# Mutating a minibinder against a Paenibacillaceae helix-turn-helix protein

The target was a helix-turn-helix domain-containing protein from Paenibacillaceae.

Target sequence, possibly a single domain: MGGNMTGEIREGETVGSEKFALLIKHYRRLRNYSLKDLENASGGSVSAGYIHRLESGERNSPSINKILALAKALRIPSAVLVATLLDELDEEERSFSLSEVLIQNSYFLGSGMLSSDAKQSLIRIVEFIDHAEWSLTSKIKEMCQLSEIIDDFKQAVS

Starting binder sequence: MTRREKLERRYRKIFSIYRAFERVLREYSREHPDGDEDDKAIIELTKQIIKHLAELLKEVQEALNQ

In silico complex, binder last:
Amino acid sequence: MGGNMTGEIREGETVGSEKFALLIKHYRRLRNYSLKDLENASGGSVSAGYIHRLESGERNSPSINKILALAKALRIPSAVLVATLLDELDEEERSFSLSEVLIQNSYFLGSGMLSSDAKQSLIRIVEFIDHAEWSLTSKIKEMCQLSEIIDDFKQAVS
Amino acid sequence: MTRREKLERRYRKIFSIYRAFERVLREYSREHPDGDEDDKAIIELTKQIIKHLAELLKEVQEALNQ
């Protein structure tokens, strides 16, 4: 174990970790990895203890080398990783509509990235639910209408 | 903040990350000249990240030019 001068750490070479930690936990569960399995998949580059603290929020600002090692070990697609890192950069501008957020950002459903068509269908689902009366007398009719919109989404993600 | 100021701040933040990944790519490649498949995967992942960031910087620059 070299245990040494890891090279210089400059401000700006680390990124916020909240959303990255959620991403790591998501993919670790998707791969059915224990913390030790992930350490092993990283070739020992990132310890199980470090991963635990990262996922719990007790450790922040992972280095780029650790980010790359974990993303490679979990086989996280590069586009997902970039979207997550960019999401960490934006501190606010969060008083936007849900449709604006969905359109402007990249998201995953399971292991696949949502296409533009899938995003549009999802927006229609949410907007329908938001405008629905959802009363005892209207609910059955509204469920039928919603099912048609859900069919569009299912087709877009298939 | 103005629209232009927001875009300039965004450009600087993305550029900082872009430079950091470029540095890591150079250092990792230098440290692993005969790297195995795992090393090659790290290098390829890093290159893809840099490409995405470069494309984003171009988009922000185009928005600044408007």
């Amino acid at each position: 174990m070299g245990g040494n001068m890891t090279g210089e750490i400059r401000e700006g070479e680390t990124v916020g970790s909240e959303k990255f930690a959620l991403l790591i936990k998501h993919y670790r569960r998707l791969r059915n990895y224990s913390l030790k399995d992930l350490e092993n998949a990283s070739g020992g580059s990132v310890s199980a203890g470090y991963i635990h603290r990262l996922e719990s929020g007790e450790r922040n600002s992972p280095s780029i080398n650790k980010i790359l090692a974990l993303a490679k070990a979990l086989r996280i697609p590069s586009a997902v990783l970039v979207a997550t890192l960019l999401d960490e950069l934006d501190e606010e501008e969060r008083s936007f509509s849900l449709s604006e957020v969905l359109i402007q950002n990249s998201y995953f459903l399971g292991s696949g990235m949502l296409s533009s068509d899938a995003k549009q269908s999802l927006i229609r689902i949410v907007e329908f639910i938001d405008h629905a009366e959802w009363s005892l007398t209207s609910k059955i009719k509204e469920m039928c209408q919603l099912s048609e919109i859900i069919d569009d989404f299912k087709q877009a993600v298939s | 903040m103005t629209r232009r100021e927001k875009l300039e701040r965004r450009y600087r933040k993305i550029f900082s990350i872009y430079r950091a990944f470029e540095r890591v790519l150079r250092e990792y490649s230098r440290e692993h000249p005969d790297g195995d498949e795992d090393d090659k995967a790290i290098i390829e992942l890093t290159k893809q990240i840099i490409k995405h960031l470069a494309e984003l910087l171009k988009e922000v620059q185009e928005a600044l030019n408007q």

All structures and effects on binding described here were computed, and none was tested by experiment.

## Step 1: D38T

Asp38, in the binder's second helix, lay against the target's Lys72 and formed a salt bridge with it. Replacing it with threonine was predicted to impair binding, so the starting design remained the current lead.

Thr38 hardly reached Lys72. The binder also shifted, losing its Arg10 salt bridge to target Asp90 and its Ile17 contact with target Leu89. A negative charge opposite Lys72 probably helped hold the binder in place.

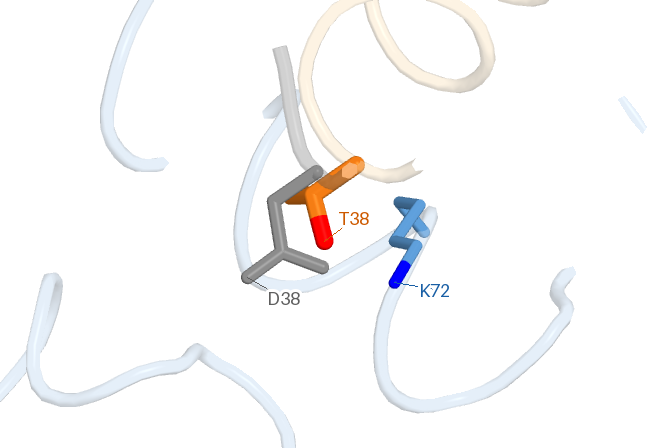
D38T beside Lys72, with the old side chain in gray, the new one in orange and the target in blue. In every panel, a dashed line is a polar contact in that particular model; the text goes by what most predictions agree on, which may be fewer bonds.

## Step 2: Q48D

Gln48, on the second helix, rested against target Ser78 and hydrogen-bonded to it. An aspartate here left predicted binding about the same and was not kept.

The shorter side chain only grazed Ser78, while the binder moved and its Arg10 gained a hydrogen bond to target Asn105. Either the glutamine contributed little or the new bond made up for it.

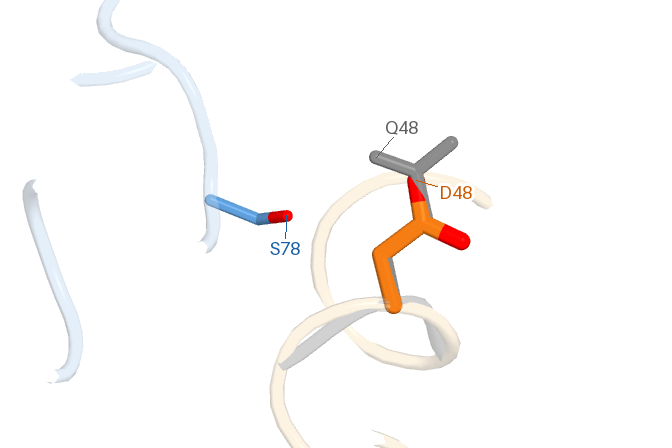
Q48D near target Ser78, with the old binder superimposed on the new pose.

## Step 3: K13G+I49V

Two side chains were trimmed together: Lys13 in the first helix, which touched target Leu89, and Ile49 in the second, which touched target Leu81 and Val82. The pair was predicted to improve binding, and this design became the current lead.

Gly13 made almost no contact with Leu89, and Val49 retained only Val82. Smaller residues may have let the helices settle more comfortably, but the contacts did not explain the gain, and neither mutation could be credited alone.

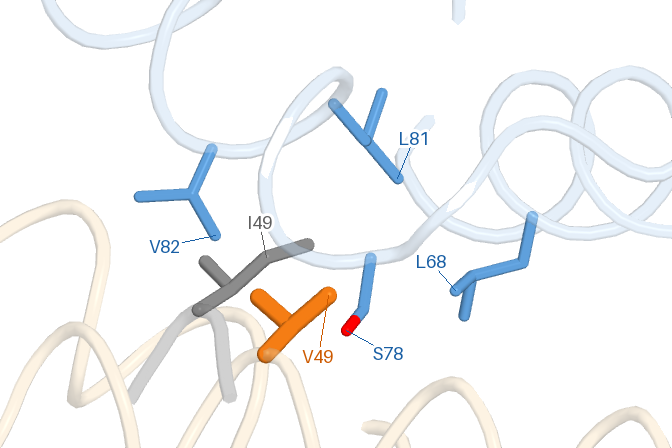
I49V among target Leu68, Ser78, Leu81 and Val82.

## Step 4: S16E

In the new lead, Ser16 of the first helix hydrogen-bonded to the backbone of target Ile9, a loop residue. Its mutation to glutamate was computed to be neutral and was set aside.

Glu16 found no lasting partner, and a shift in the pose broke the salt bridge between binder Arg10 and target Asp90. Neither polar link appeared essential.

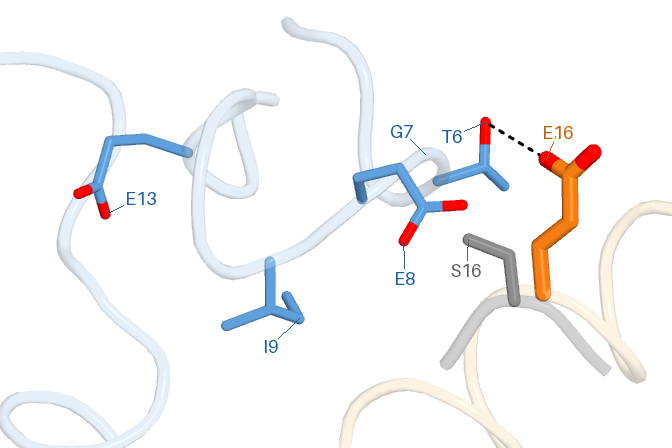
S16E alongside target Thr6, Gly7, Glu8, Ile9 and Glu13.

## Step 5: F21K

Phe21 projected from the first helix onto the target's Ile64, Leu68 and Leu85. Lysine in its place was predicted to impair binding severely, and the phenylalanine stayed.

The variant could not be placed reliably on the target. The likely cause was the exchange of a broad nonpolar ring for a charged group, which is costly to bury among hydrophobic side chains.

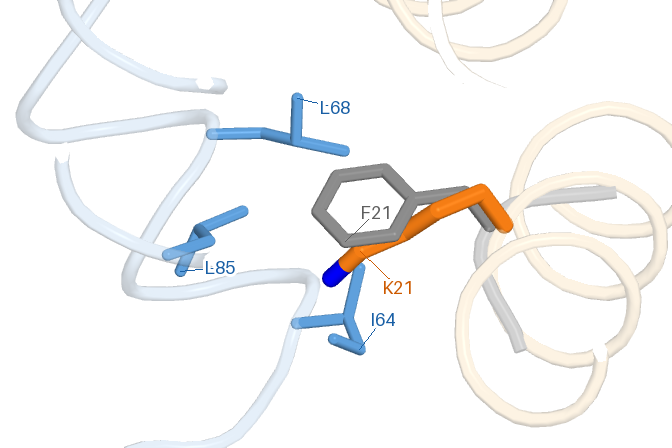
F21K with target Ile64, Leu68 and Leu85, the variant overlaid on the earlier design's pose.

## Step 6: I17K

One turn earlier on the same helix, Ile17 contacted target Ile9 and Leu89. Changing it to lysine made little difference to predicted binding, and the current lead stood.

Lys17 lost Ile9 but still lay against Leu89. Its hydrocarbon stem may have replaced part of the isoleucine surface while its charged tip stayed in water.

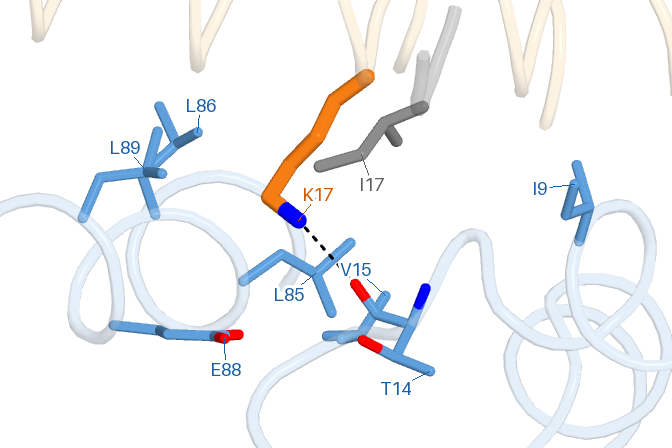
I17K amid target residues including Ile9, Val15, Glu88 and Leu89.

## Step 7: G13R+A20N

Both mutations fell in the first helix, where Gly13 scarcely met target Leu89 and Ala20 sat against target Ile9. Together, arginine and asparagine were computed to be neutral, so neither was carried forward.

Arg13 contacted target Leu89 and Glu93 and formed salt bridges with Glu92 and Glu93, while Asn20 kept the Ile9 contact. Exposed salt bridges often barely repay the cost of displacing water, which might explain the result, although the two mutations could also have offset each other.

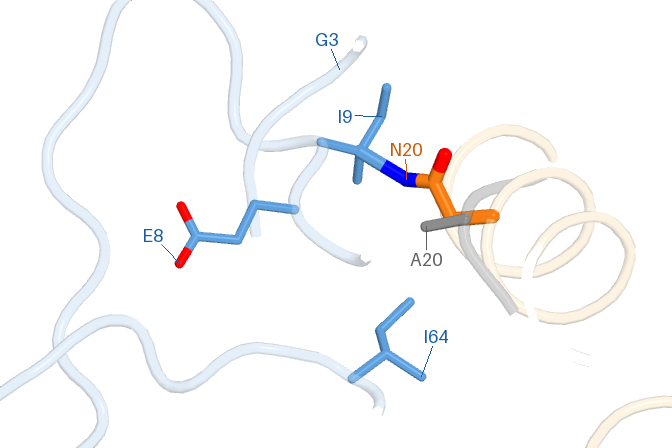
A20N near target Gly3, Glu8, Ile9 and Ile64.

## Step 8: S16A+I42Y

Alanine replaced Ser16, the partner of the target's Ile9 backbone, and tyrosine replaced Ile42, which met target Leu68 and Lys72 from the second helix. Predicted binding was essentially unchanged, and the pair was dropped.

Ala16 had no stable contact. Tyr42 kept Leu68 and hydrogen-bonded to target Asn65, but the binder moved, and neither Tyr42 nor its own Asp38 packed against Lys72. Gains and losses may have balanced.

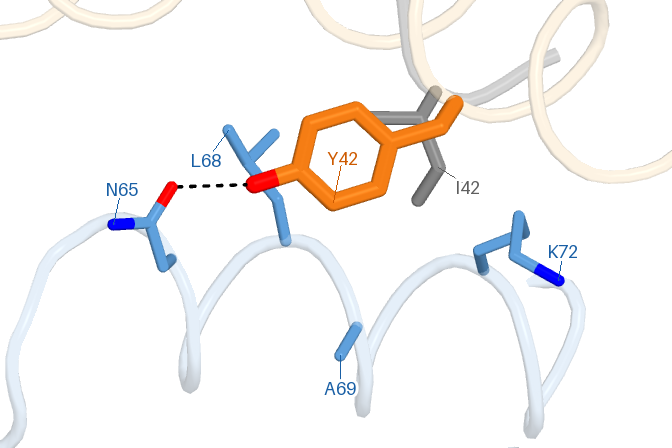
I42Y facing target Asn65, Leu68, Ala69 and Lys72.

## Step 9: F15S+A20E

In the first helix, Phe15 had no consistent target contact, and Ala20 touched target Ile9. Mutating them to serine and glutamate was computed to be neither favorable nor unfavorable, leaving the current lead in place.

Ser15 was likewise unengaged, and Glu20 leaned on target Ile64. The pose shifted and again separated binder Arg10 from target Asp90, further suggesting that this salt bridge was dispensable.

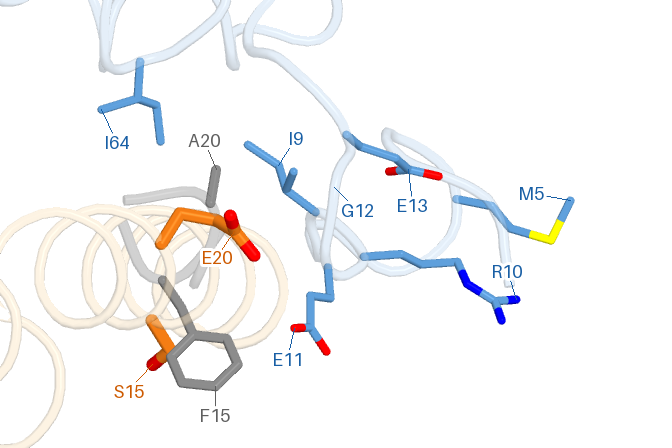
F15S+A20E with target residues including Ile9, Arg10, Glu13 and Ile64.

## Step 10: R9Q+A20V

Arg9, in the binder's first helix, lay against target Glu93 and became glutamine, while Ala20, next to target Ile9, became valine. This combination was computed to be unfavorable and was discarded.

Gln9 made no lasting contact, and Val20 met target Gly12, Glu13 and Ile64 instead of Ile9. The branched valine may have crowded the target's loop, but its effect could not be separated from that of the glutamine.

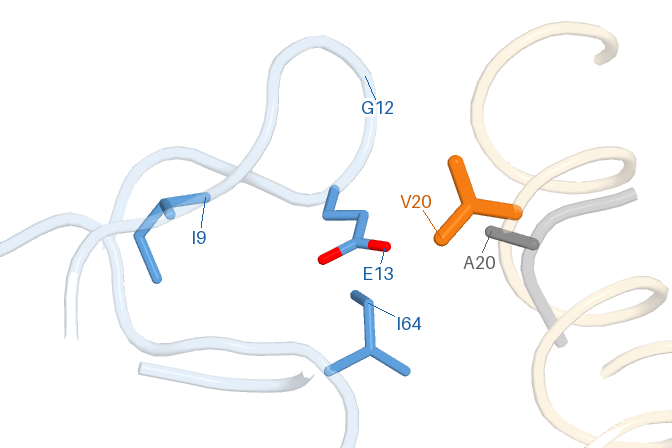
A20V among target Ile9, Gly12, Glu13 and Ile64.

## Step 11: R9Y

Binder Arg9, the neighbor of target Glu93, was next mutated alone, to tyrosine. Predicted binding stayed level, and the arginine was retained.

The binder shifted, and Tyr9 had no steady partner. The Glu93 contact therefore seemed expendable, making its loss an unlikely sole explanation for step 10.

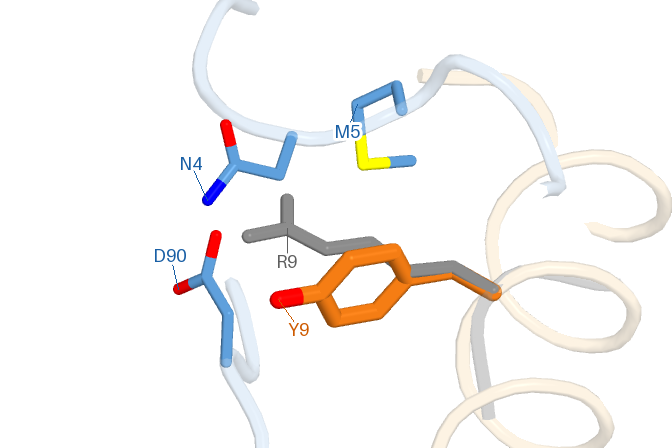
R9Y with target Asn4, Met5 and Asp90, the old binder superimposed on the new pose.

## Step 12: L56M

Leu56, toward the end of the second helix, touched target Leu86. Methionine was computed to serve about equally well and was not adopted.

Met56 reached target Val82 as well as Leu86. The site apparently accepted either nonpolar residue, with the added contact perhaps offset by the cost of ordering a more flexible side chain.

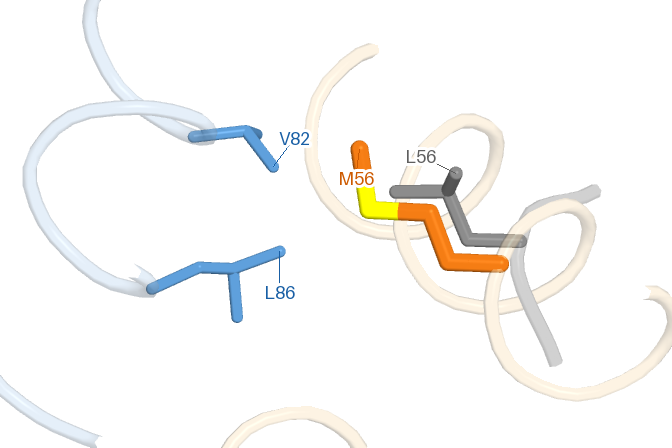
L56M beside target Val82 and Leu86.

## Step 13: R9Y+I14F

Tyrosine again replaced Arg9 opposite target Glu93, and phenylalanine replaced Ile14, a first-helix residue that skimmed target Leu86 and Leu89. The double mutation was predicted to impair binding and was not kept.

Tyr9 only brushed Leu89, whereas Phe14 pressed against both leucines. Because R9Y alone had been neutral, the loss pointed to I14F, at least alongside Tyr9. The ring may have been too bulky for the space, despite its fuller contact.

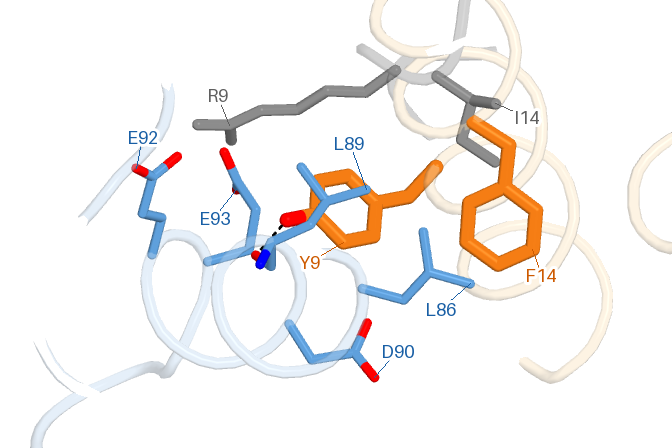
R9Y+I14F opposite target Leu86, Leu89, Asp90, Glu92 and Glu93.

## Step 14: K6L+T46Y

Lys6, early in the first helix, had marginal contact with target Gln104, and Thr46, in the second, sat against target Leu68. Their mutation to leucine and tyrosine was computed to be strongly unfavorable, so the current lead was unchanged.

No dependable bound arrangement emerged. A large ring at the small threonine's site could plausibly have forced the surfaces apart, though neither mutation was tried alone.

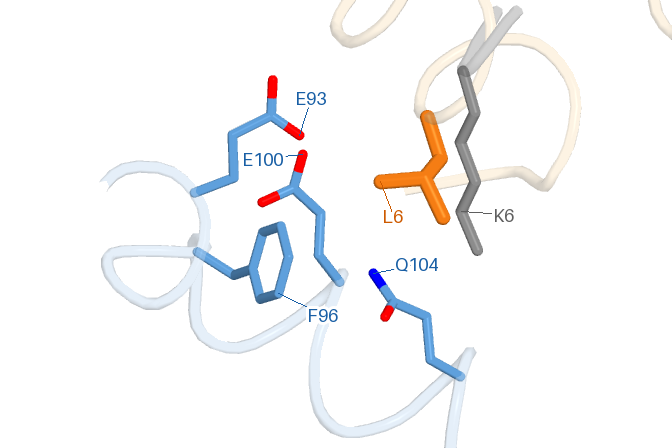
K6L near target Glu93, Phe96, Glu100 and Gln104.

## Step 15: L45V

From the second helix, Leu45 nestled among target Leu68, Ala71, Lys72 and Ser78. Shortening it to valine was predicted to impair binding greatly, and the leucine was kept.

Val45 barely reached Leu68, Lys72 and Ser78. The binder also lost the contact of its Ile42 with Leu68 and the hydrogen bond from its His52 to Ser78. Nonpolar character alone was apparently insufficient: leucine's length seemed necessary to fill the site and seat the neighboring residues.

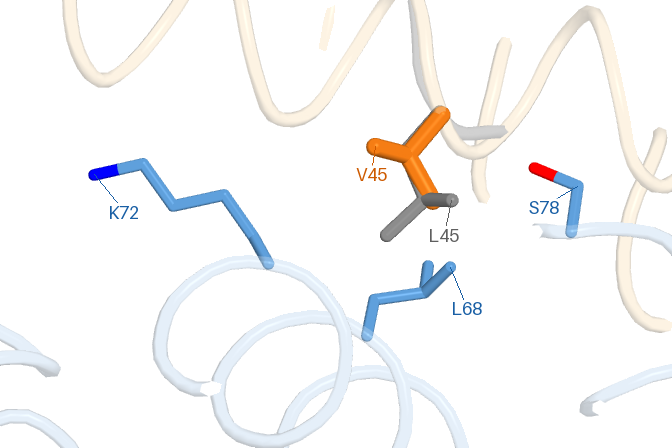
L45V with target Leu68, Lys72 and Ser78, the old binder overlaid on the new pose.

## Step 16: I14V

Ile14, in light contact with target Leu86 and Leu89, was this time changed to valine. The mutation had no appreciable effect on predicted binding and was left behind.

Val14 grazed the same two leucines. Taken with step 13, this suggested that the position tolerated a small loss of volume better than added bulk.

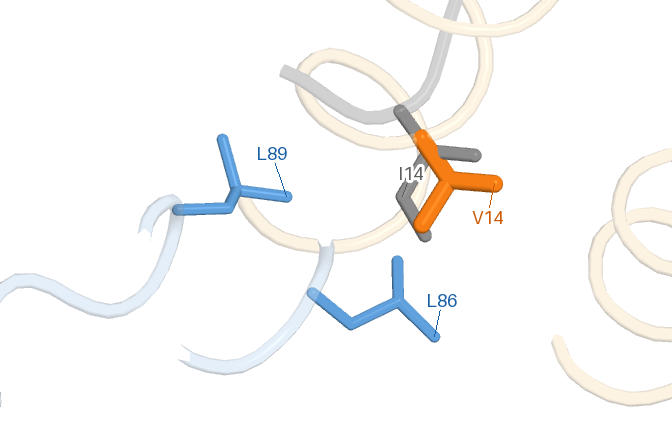
I14V next to target Leu86 and Leu89.

## Step 17: I17Y

Ile17, which spanned target Ile9 and Leu89 from the first helix, was mutated to tyrosine. The change was computed to be favorable, and it joined K13G+I49V in the current lead.

In a shifted pose, Tyr17 kept both contacts and added target Thr14 and Leu85. The longer, flat side chain probably bridged the target's loop and helix more fully than isoleucine or lysine could.

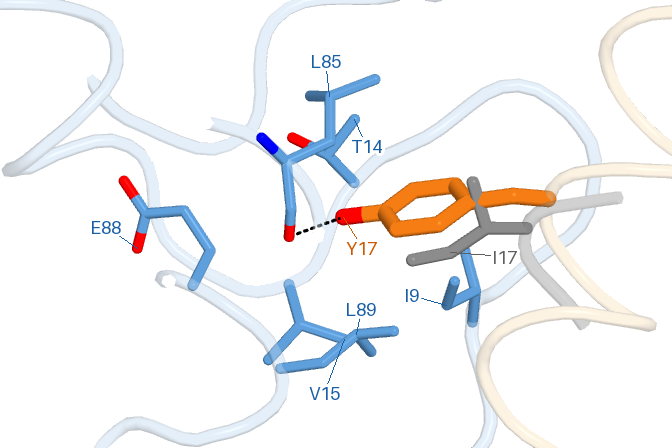
I17Y among target Ile9, Thr14, Val15, Leu85, Glu88 and Leu89.

## Step 18: E8R

Glu8, in the binder's first helix, had no regular partner on the target. Reversing its charge with arginine was computed to be neutral, and the current lead stayed as it was.

Arg8 was equally unengaged, although binder Tyr17 picked up a contact with target Leu86. Charge probably mattered little at a position outside the interface.

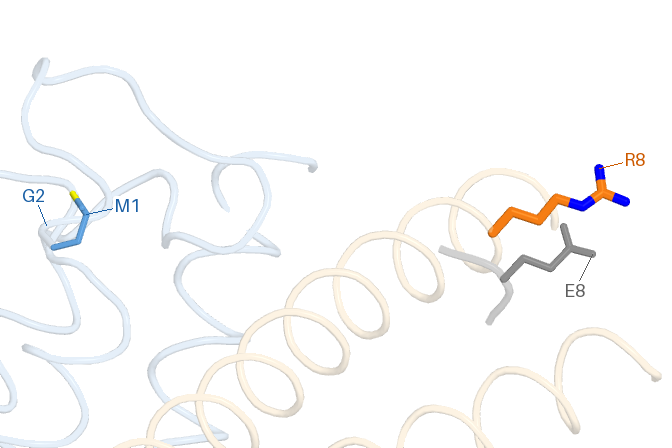
E8R with target Met1 and Gly2.

## The final design: K13G+I17Y+I49V

The best design was the one from step 17, whose three mutations together were predicted to improve binding over the start. Its interface was modeled with confidence.

Final binder sequence: MTRREKLERRYRGIFSYYRAFERVLREYSREHPDGDEDDKAIIELTKQVIKHLAELLKEVQEALNQ

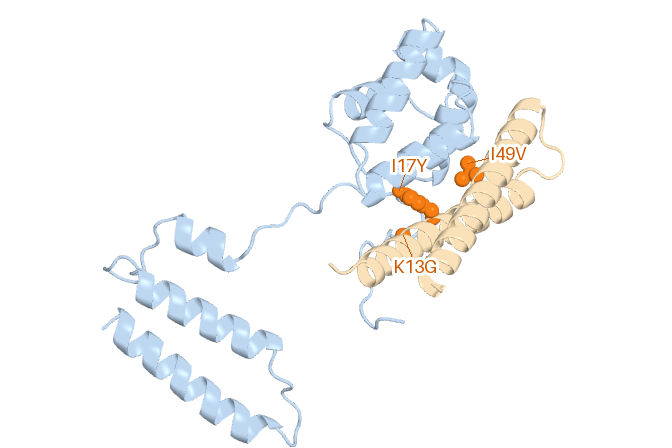
The final complex, with the target in pale blue, the binder in pale orange and the side chains that differ from the start as orange spheres.

## What this target wants from a binder

The predictions favored well-fitted nonpolar side chains over the target's helical surface around Ile64, Leu68, Val82, Leu85 and Leu89. The clearest anchors were the binder's Phe21, a large hydrophobic ring, and Leu45, an aliphatic residue with enough reach. At binder position 17, tyrosine was preferred, probably because it linked that surface to the target's loop at Ile9 and Thr14. Gly13 and Val49 were favored as a pair.

Around these, binder Val24, Ile42, Thr46, His52 and Leu56 extended the modeled interface, though their individual importance was not established. Among polar contacts, the best supported was an acidic residue at binder position 38, facing target Lys72. The binder's Arg10 salt bridge and its Ser16 and Gln48 hydrogen bonds could each be lost with no net predicted cost, and a variant with extra salt bridges from position 13 gained nothing.

The predictions argued against lysine at binder position 21, shortening Leu45 and removing the charge of Asp38. More tentatively, since the evidence came from paired mutations, they disfavored aromatic bulk at positions 14 and 46 and valine at 20. Overall, they rewarded side chains of suitable size and shape more consistently than additional contacts.